# Fitting a minibinder to a pyridoxamine 5'-phosphate oxidase family protein

The surface this binder covers is mostly β-strand, with adjoining loops, and it mixes hydrophobic side chains with charged ones. It belongs to a pyridoxamine 5'-phosphate oxidase family protein from Streptosporangiales. The binder has 64 residues and three helices.

Target: MSPQSPASPVSRELSRDEGLRFLGNVSFGRIVFISRAMPALRLVSHAMDDDALLVGLPYDSAIASLLSQVTRVVYEADLMDAATRLGWSVVLTGRAGLVEDPRELMRARRSLRPLPGERIDVVMRIRPELVTGFDIRAAGAPG

Starting binder: MKKIEEIIKEIVSDEELDEFLIKFIHEYRAKTPGEPGWWDEAYKEFQKEWRKFVEKKIKEKLKK

Co-folded model of the target and the binder:
């Protein structure tokens, strides 16, 4: 005799626009890229500016220079409840470039929420090309 | 003397490296739902798969 099971969580794939909206609900994530043929990963603060992603980075002349030359980067952010395993995750791939316009930099600095002890020396803009993600919710609780 | 990075770039194009990164991360995350602190393990696994990918490209080059 099987016990009654609670409804299983439901996983839904996110559209591009849904993924971008979810990214706007958090303020940090992980950027991954290839630098001089080797993988690199940084935990960074971000903000959405329309459909582009702004990322704050500490100054490291080698990293900042290499990132401005990298054609594509991968970015991930999520909001997952560890106990229930419910929540969402978004992975974004896009082309990255340094933000040089002073007005754009000023807006970015106001939007970015630095992590404790983080310095935001430069800002990169990432224009999304591929966005994937999922949203795990309790069954019978549609958004 | 060549650095390891320069040797890899002679065998694998930047586009191939980017495509490997993109495919790995998007697929890995999709396979690990509900893992709030998953990145440390993902990065270790990425580095292992990166090495295998490069080794495969080298073997393919030597067969030609």
């Amino acid at each position: 005799m099987s016990p009654q099971s609670p409804a299983s969580p439901v996983s839904r794939e996110l559209s591009r626009d849904e993924g971008l909206r979810f990214l706007g609900n958090v303020s940090f994530g992980r950027i991954v890229f290839i630098s001089r043929a080797m993988p690199a990963l940084r935990l960074v603060s971000h903000a959405m500016d329309d459909d582009a992603l702004l990322v704050g980075l500490p100054y490291d002349s080698a990293i900042a220079s290499l990132l401005s030359q990298v054609t594509r980067v991968v970015y991930e952010a999520d909001l997952m409840d560890a106990a229930t395993r419910l929540g969402w995750s978004v992975v974004l791939t896009g082309r990255a470039g340094l933000v040089e316009d002073p007005r754009e930099l000023m807006r970015a600095r106001r939007s970015l929420r630095p992590l404790p002890g983080e310095r935001i020396d430069v800002v990169m803009r990432i224009r999304p090309e591929l966005v994937t993600g999922f949203d795990i919710r309790a069954a019978g609780a549609p958004g | 003397m060549k650095k390891i990075e320069e040797i890899i770039k002679e065998i694998v194009s930047d586009e191939e490296l980017d495509e490997f990164l993109i495919k790995f991360i998007h697929e890995y995350r999709a396979k690990t739902p509900g893992e709030p602190g998953w990145w440390d393990e993902a990065y270790k696994e990425f580095q292992k798969e990166w090495r295998k990918f490069v080794e495969k490209k080298i073997k393919e080059k030597l067969k030609k």

Every structure and outcome here is a computed prediction, and nothing has been measured at the bench. Each mutant alters the best binder so far, the incumbent, and is compared with it.

## 1. E19D, R29G, G34I

Arg29, in helix 2, forms salt bridges with target Glu76 and Asp78 and a hydrogen bond to target Ser89. Glu19 and the loop residue Gly34 only graze the target. What follows from changing all three?

Result: The modelled interface deteriorates, and no reliable pose emerges. Losing arginine's contacts is a plausible cause, though the changes cannot be separated.

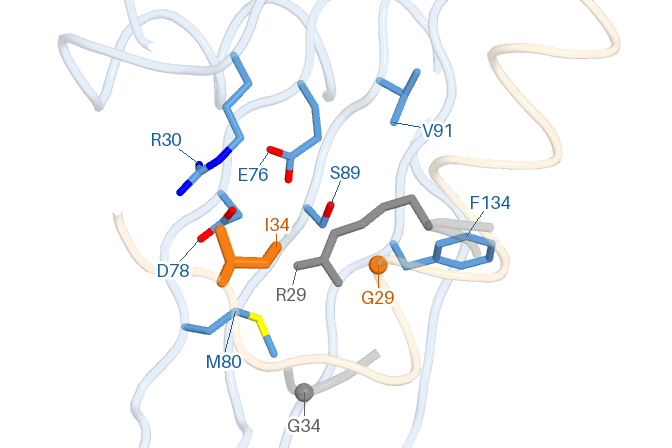
R29G and G34I near target Glu76, Asp78 and Ser89, with old side chains gray, new ones orange and target residues blue. Dashes in these pictures mark polar contacts in a single prediction; the description keeps to bonds found in a majority of the models.

## 2. I25E, Y43V, W50Y

Ile25 rests on target Val74. In helix 3, Tyr43 lies against target Pro39 and Leu41, and Trp50 against target Ile34, Ala37 and Pro39. How do one acid and two smaller side chains fare?

Result: The modelled interface deteriorates sharply, leaving the binder's placement uncertain. A charge against valine and the missing ring at 43 may both be costly.

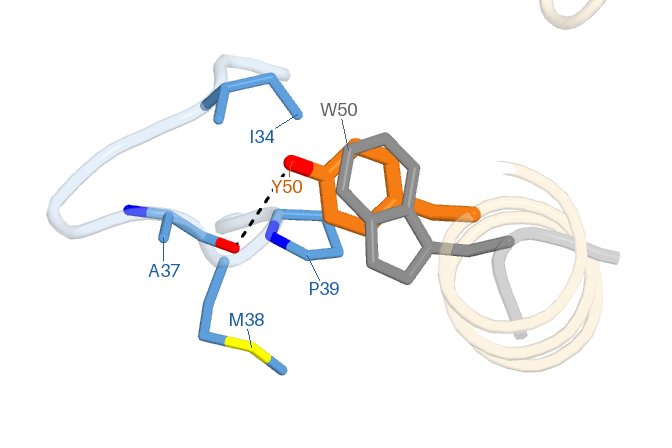
W50Y beside target Ile34, Ala37 and Pro39.

## 3. E19W, I22F

On helix 2, Glu19 brushes target Arg72 and Ile22 sits against target Thr93. What do aromatic rings do here?

Result: There is a large deterioration in the modelled interface. Without a trustworthy pose, crowding by either ring remains a guess.

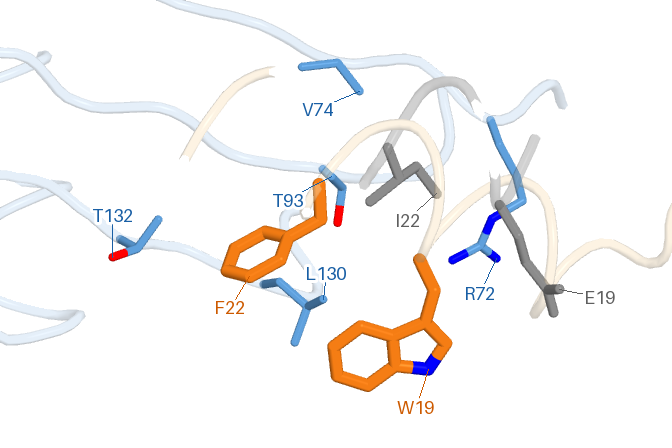
I22F and E19W near target Arg72 and Thr93.

## 4. R29W, Y43S

Arg29 pairs with two target acids, while Tyr43 covers target Pro39 and hydrogen-bonds to its backbone. What if the first becomes aromatic and the second small?

Result: The modelled interface deteriorates, with no dependable pose. Tryptophan cannot form salt bridges and serine offers little packing, so either could be responsible.

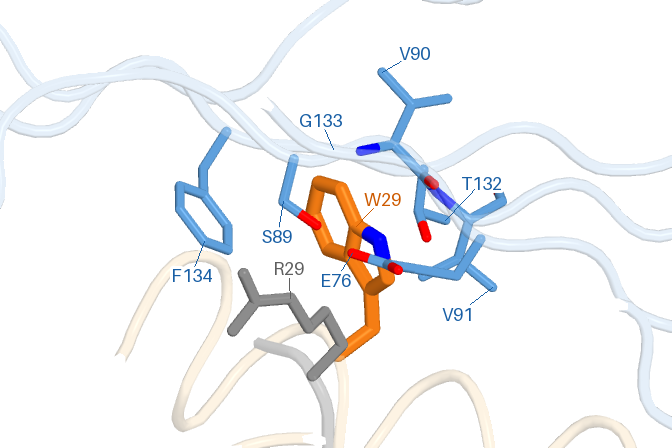
R29W, laid onto the earlier design's pose, near target Glu76, Val91 and Phe134.

## 5. L17M

Leu17, in helix 2, touches target Ile34 and Ala37. Does a longer, unbranched side chain make a difference?

Result: The modelled interface improves, and this mutant becomes the incumbent. Met17 keeps both partners, while binder Asp18 gains contacts with target Thr71 and Arg72, and binder Tyr43 with target Ala40. Flexible methionine may let the helices settle more closely.

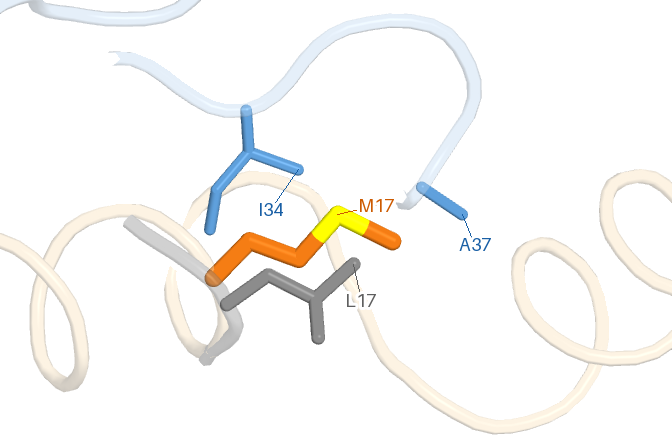
L17M beside target Ile34 and Ala37.

## 6. D18E

Asp18 touches target Thr71 and holds target Arg72 by a salt bridge and a backbone hydrogen bond. What does one extra methylene do?

Result: The modelled interface holds about level, so the incumbent stays. Glu18 keeps the salt bridge but loses the backbone bond and the threonine contact, suggesting that either acid can serve.

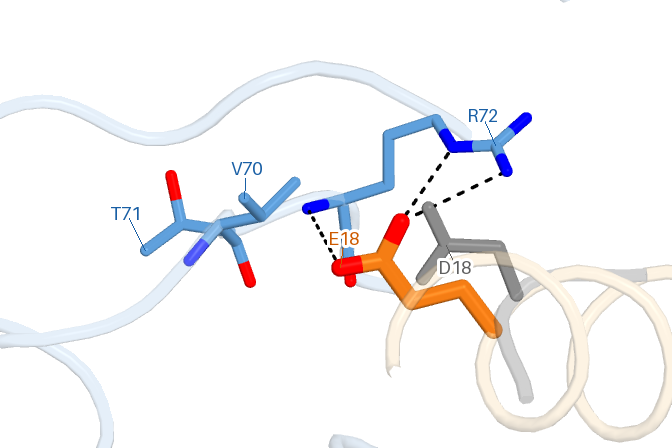
D18E beside target Thr71 and Arg72.

## 7. Y43F

Tyr43 covers target Pro39, Ala40 and Leu41 and hydrogen-bonds to the proline's backbone. How much does its hydroxyl matter?

Result: Little changes in the modelled interface, and tyrosine is retained. Phe43 loses the bond but keeps all three packing partners, so the ring probably does most of the work.

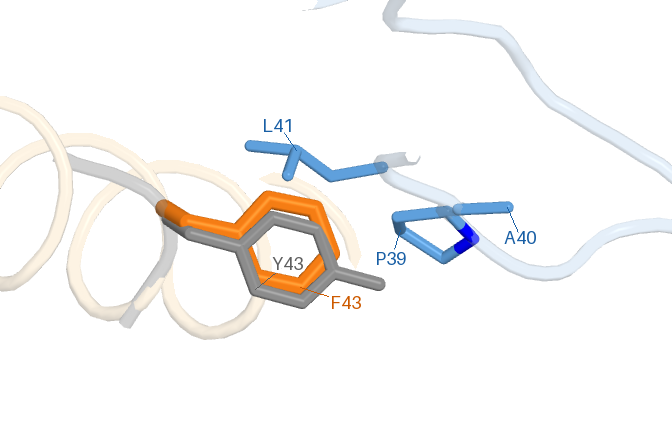
Y43F against target Pro39, Ala40 and Leu41.

## 8. D18N, H26M, P33I

Asp18 pairs with target Arg72, and the loop residue Pro33 touches target Phe134. His26 nestles among target Val91, Leu92 and Leu130, hydrogen-bonding to target Thr93 and Thr132. How do an amide and two hydrophobic replacements compare?

Result: The modelled interface deteriorates greatly, and no convincing pose is found. Methionine cannot reproduce histidine's hydrogen bonds, but the lost charge or proline could also matter.

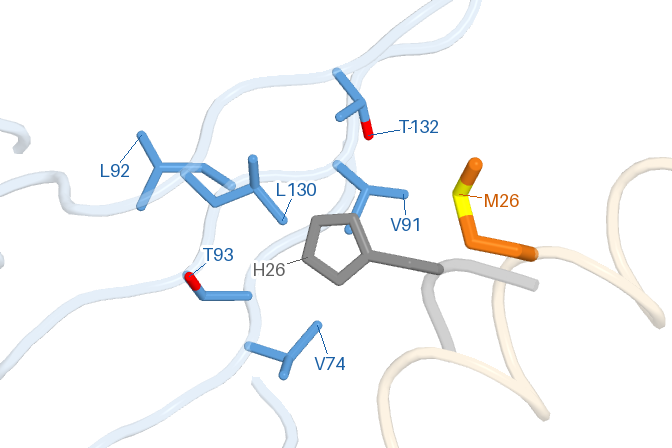
H26M among target Val91, Thr93 and Thr132.

## 9. W38S

Trp38, in the loop before helix 3, leans on target Glu76 and hydrogen-bonds to target Asp78. What happens with serine in its place?

Result: The modelled interface deteriorates markedly. Ser38 makes no lasting contact, and binder His26 loses its bond to target Thr93. In this incumbent, the tryptophan seems to steady more than its immediate surroundings.

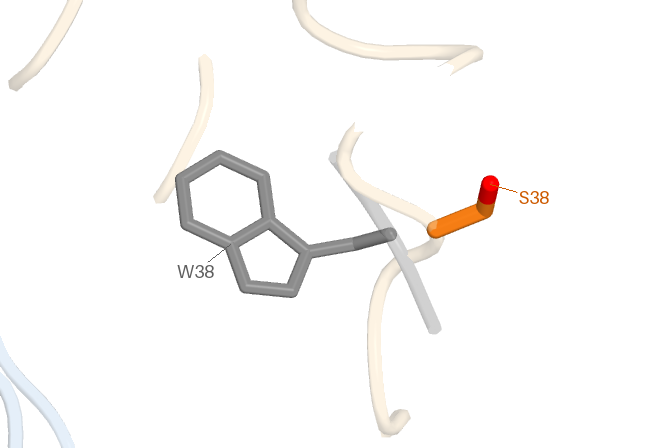
W38S, with the old binder laid onto the new pose and no target residue close enough to draw.

## 10. E5A, L21Y

Glu5, in helix 1, touches target Arg36. Leu21 sits on target Val32, Phe33 and Val74. What comes of shrinking one and enlarging the other?

Result: A steep deterioration of the modelled interface follows. Ala5 keeps its contact, and Tyr21 adds target Ile34 and a bond to the backbone of target Arg72, which binder Asp18 loses. The ring may be displacing the acid, although its effect is not isolated.

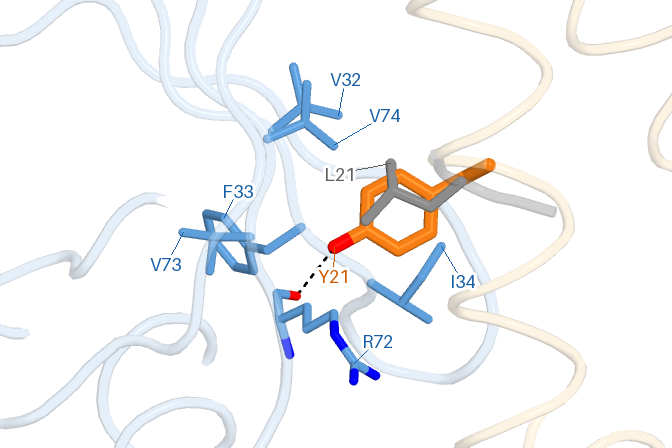
L21Y near target Val32, Arg72 and Val74.

## 11. E5Q, R29M

Glu5 lies against target Arg36, and Arg29 bridges target Glu76 and Asp78 while touching target Ser89, Val91 and Phe134. What if both become neutral?

Result: The modelled interface deteriorates severely. Gln5 keeps its partner, but Met29 touches only target Glu76 and Val91. The loss of all polar bonding at 29 is a likely contributor.

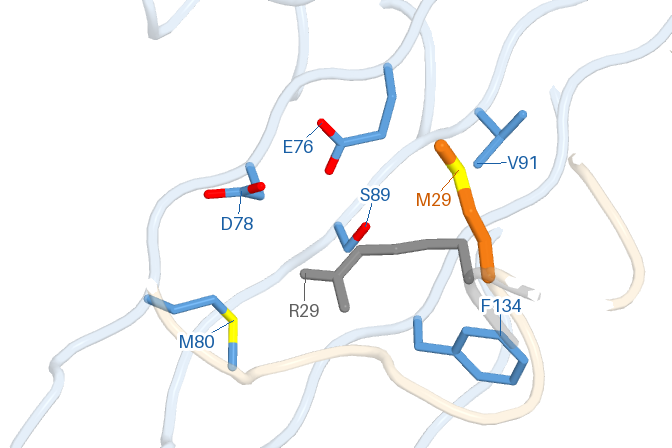
R29M near target Glu76, Asp78 and Val91.

## 12. R29H, W38S, W50Y

Arg29 and Trp38 both engage target Glu76 and Asp78. Trp50 covers target Ile34, Ala37 and Pro39, bonding to the alanine's backbone. How does replacing them together turn out?

Result: The modelled interface improves, and all three changes carry forward. His29 gives up the salt bridges but hydrogen-bonds to target Ser89 and packs against target Val90, Val91 and Phe134. Tyr50 preserves tryptophan's contacts, while Ser38 has no persistent ones.

W38S was harmful alone, so context matters. Perhaps Trp38 supports an arginine at 29 in a way histidine does not need.

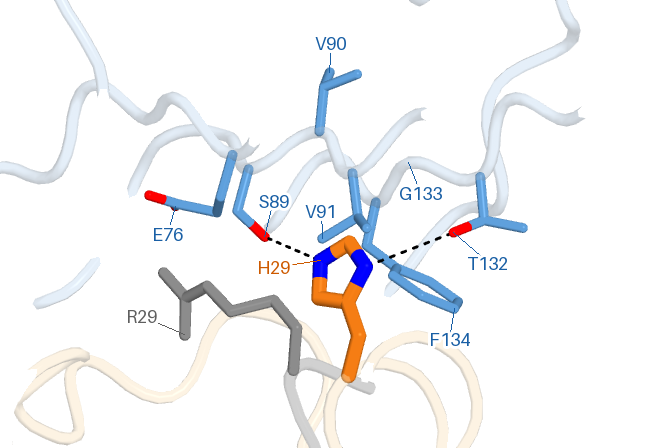
R29H beside target Ser89, Val91 and Phe134.

## 13. E5Y, D18E

Glu5 now touches target Arg36 and Met38, and Asp18 hydrogen-bonds to target Thr71 and the backbone of target Arg72. What do a ring and a longer acid bring?

Result: The modelled interface improves, making this the incumbent. Tyr5 lies against target Arg36, and binder Glu18 and Glu19 both form salt bridges with target Arg72. That pairing may help, but D18E alone made little difference earlier, so the credit stays with the combination.

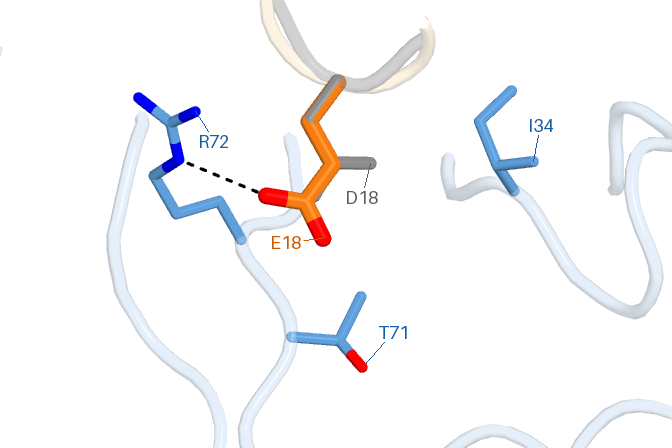
D18E near target Thr71 and Arg72.

## 14. K9Y, Y28F, P36L

Lys9, in helix 1, skims target Ala37, while Tyr28 and the loop residue Pro36 have no lasting target contact. How much do these peripheral positions count?

Result: The modelled interface deteriorates. Yet Tyr9 gains target Arg36 and a backbone bond to target Ala37, Leu36 reaches target Glu76, and Phe28 stays clear. These contacts do not explain the decline.

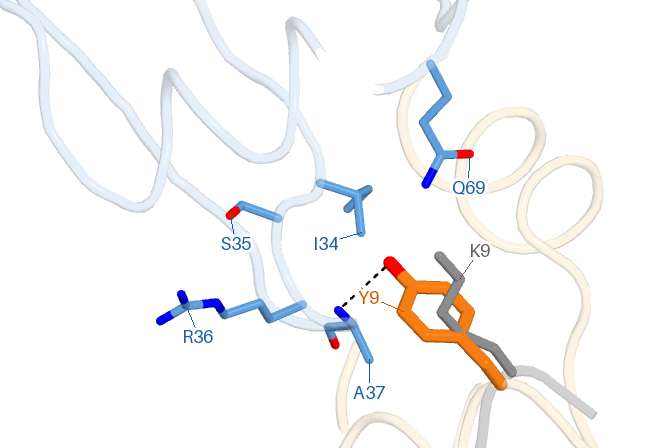
K9Y beside target Arg36 and Ala37.

## 15. W39E

Trp39, in helix 3, packs against target Arg30 and Glu76 and hydrogen-bonds to the latter. How does an acid fare beside that arginine?

Result: The modelled interface deteriorates heavily. Glu39 forms a salt bridge with target Arg30, but binder Tyr43 loses its packing on target Val32 and Pro39. An ion pair apparently cannot replace the broad ring, and nearby target acids may repel the glutamate.

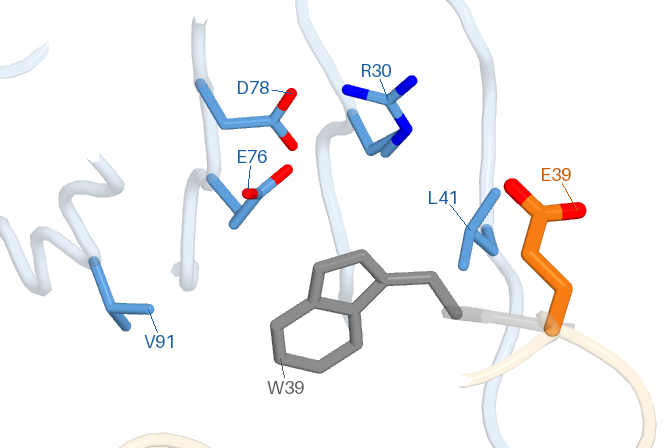
W39E near target Arg30, Glu76 and Asp78.

## 16. E19T, P36Y, Y43W

Glu19 pairs with target Arg72, and Pro36 lacks a stable partner. Tyr43 spans target Val32, Pro39, Ala40 and Leu41, making two backbone bonds. What do threonine and two large rings do?

Result: Here the modelled interface deteriorates. Thr19 loses the salt bridge, Tyr36 reaches target Glu76 and Phe134, and Trp43 keeps the packing without the bonds. The added contacts seem not to offset the losses.

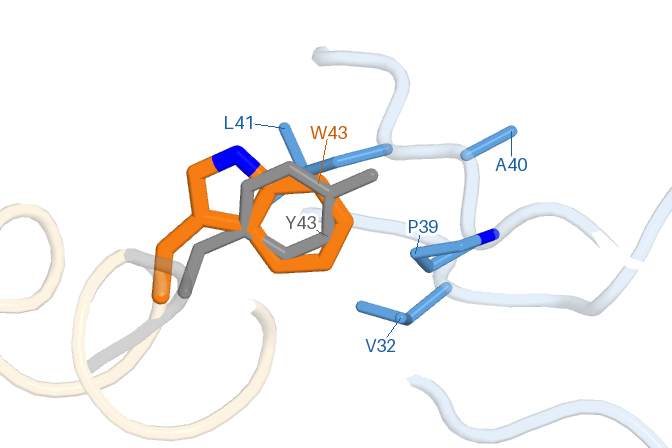
Y43W against target Val32, Pro39 and Leu41.

## 17. Y5E, Y43W

Tyr5 rests on target Arg36, and Tyr43 on target Pro39 and its neighbours. How does the starting glutamate combine with tryptophan?

Result: The modelled interface deteriorates with this pair. Glu5 keeps its contact, Trp43 makes no backbone bonds, and binder Gln47 leaves target Pro39, as in the previous mutant. Since phenylalanine was tolerated at 43, tryptophan's bulk is a suspect, though Y5E may contribute.

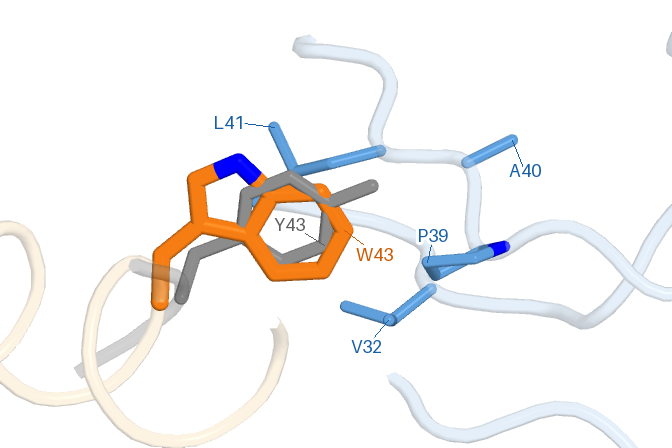
Y43W near target Pro39, Ala40 and Leu41.

## 18. E15R, E19A

Glu15 lies just within reach of target Arg72, and Glu19 forms a salt bridge with it. What is the effect of replacing both acids?

Result: The modelled interface deteriorates, and the incumbent stands. Neither Arg15 nor Ala19 keeps a steady contact. The arginine on the target probably prefers acidic neighbours.

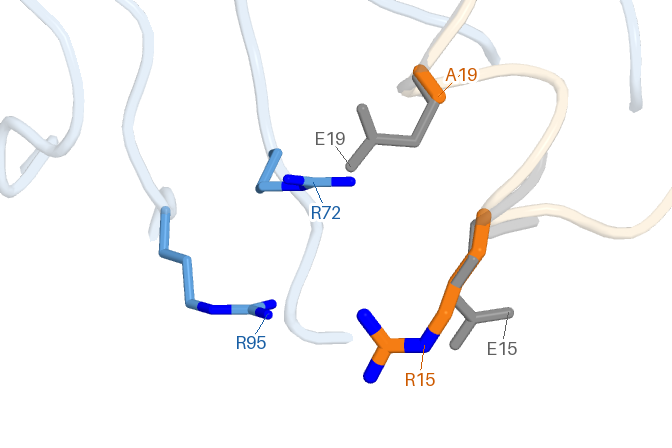
E19A and E15R near target Arg72 and Arg95.

## What the target wants

The best design is mutant 13, carrying E5Y, L17M, D18E, R29H, W38S and W50Y. Its interface is predicted with confidence and is greatly improved over the start.

Final binder: MKKIYEIIKEIVSDEEMEEFLIKFIHEYHAKTPGEPGSWDEAYKEFQKEYRKFVEKKIKEKLKK

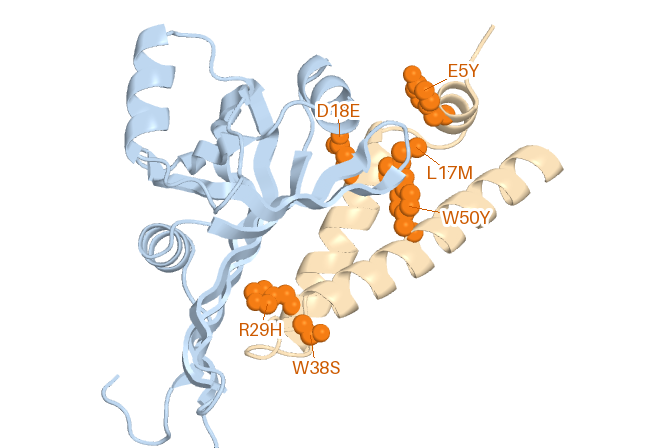
The final complex, with the target pale blue, the binder pale orange and side chains that differ from the start as orange spheres.

Along helix 2, the predictions favor methionine at 17 against target Ile34 and Ala37, and aliphatic side chains at 21, 22 and 25 over target Val32, Thr93 and Val74. Acids at 18 and 19 suit target Arg72. Positions 26 and 29 appear to need side chains that both pack and hydrogen-bond, here histidines facing target Thr93, Thr132 and Ser89.

Elsewhere they favor rings: Tyr5 on target Arg36, Trp39 by target Arg30 and Glu76, tyrosine or phenylalanine at 43 over target Pro39, and Tyr50 by target Ala37.

They disfavor an acid at 39, and serine at 38 with the starting Arg29 and Trp50 still in place. More tentatively, because these changes came in groups, they argue against rings at 21 or 22, charge at 25, and either a small residue or tryptophan at 43.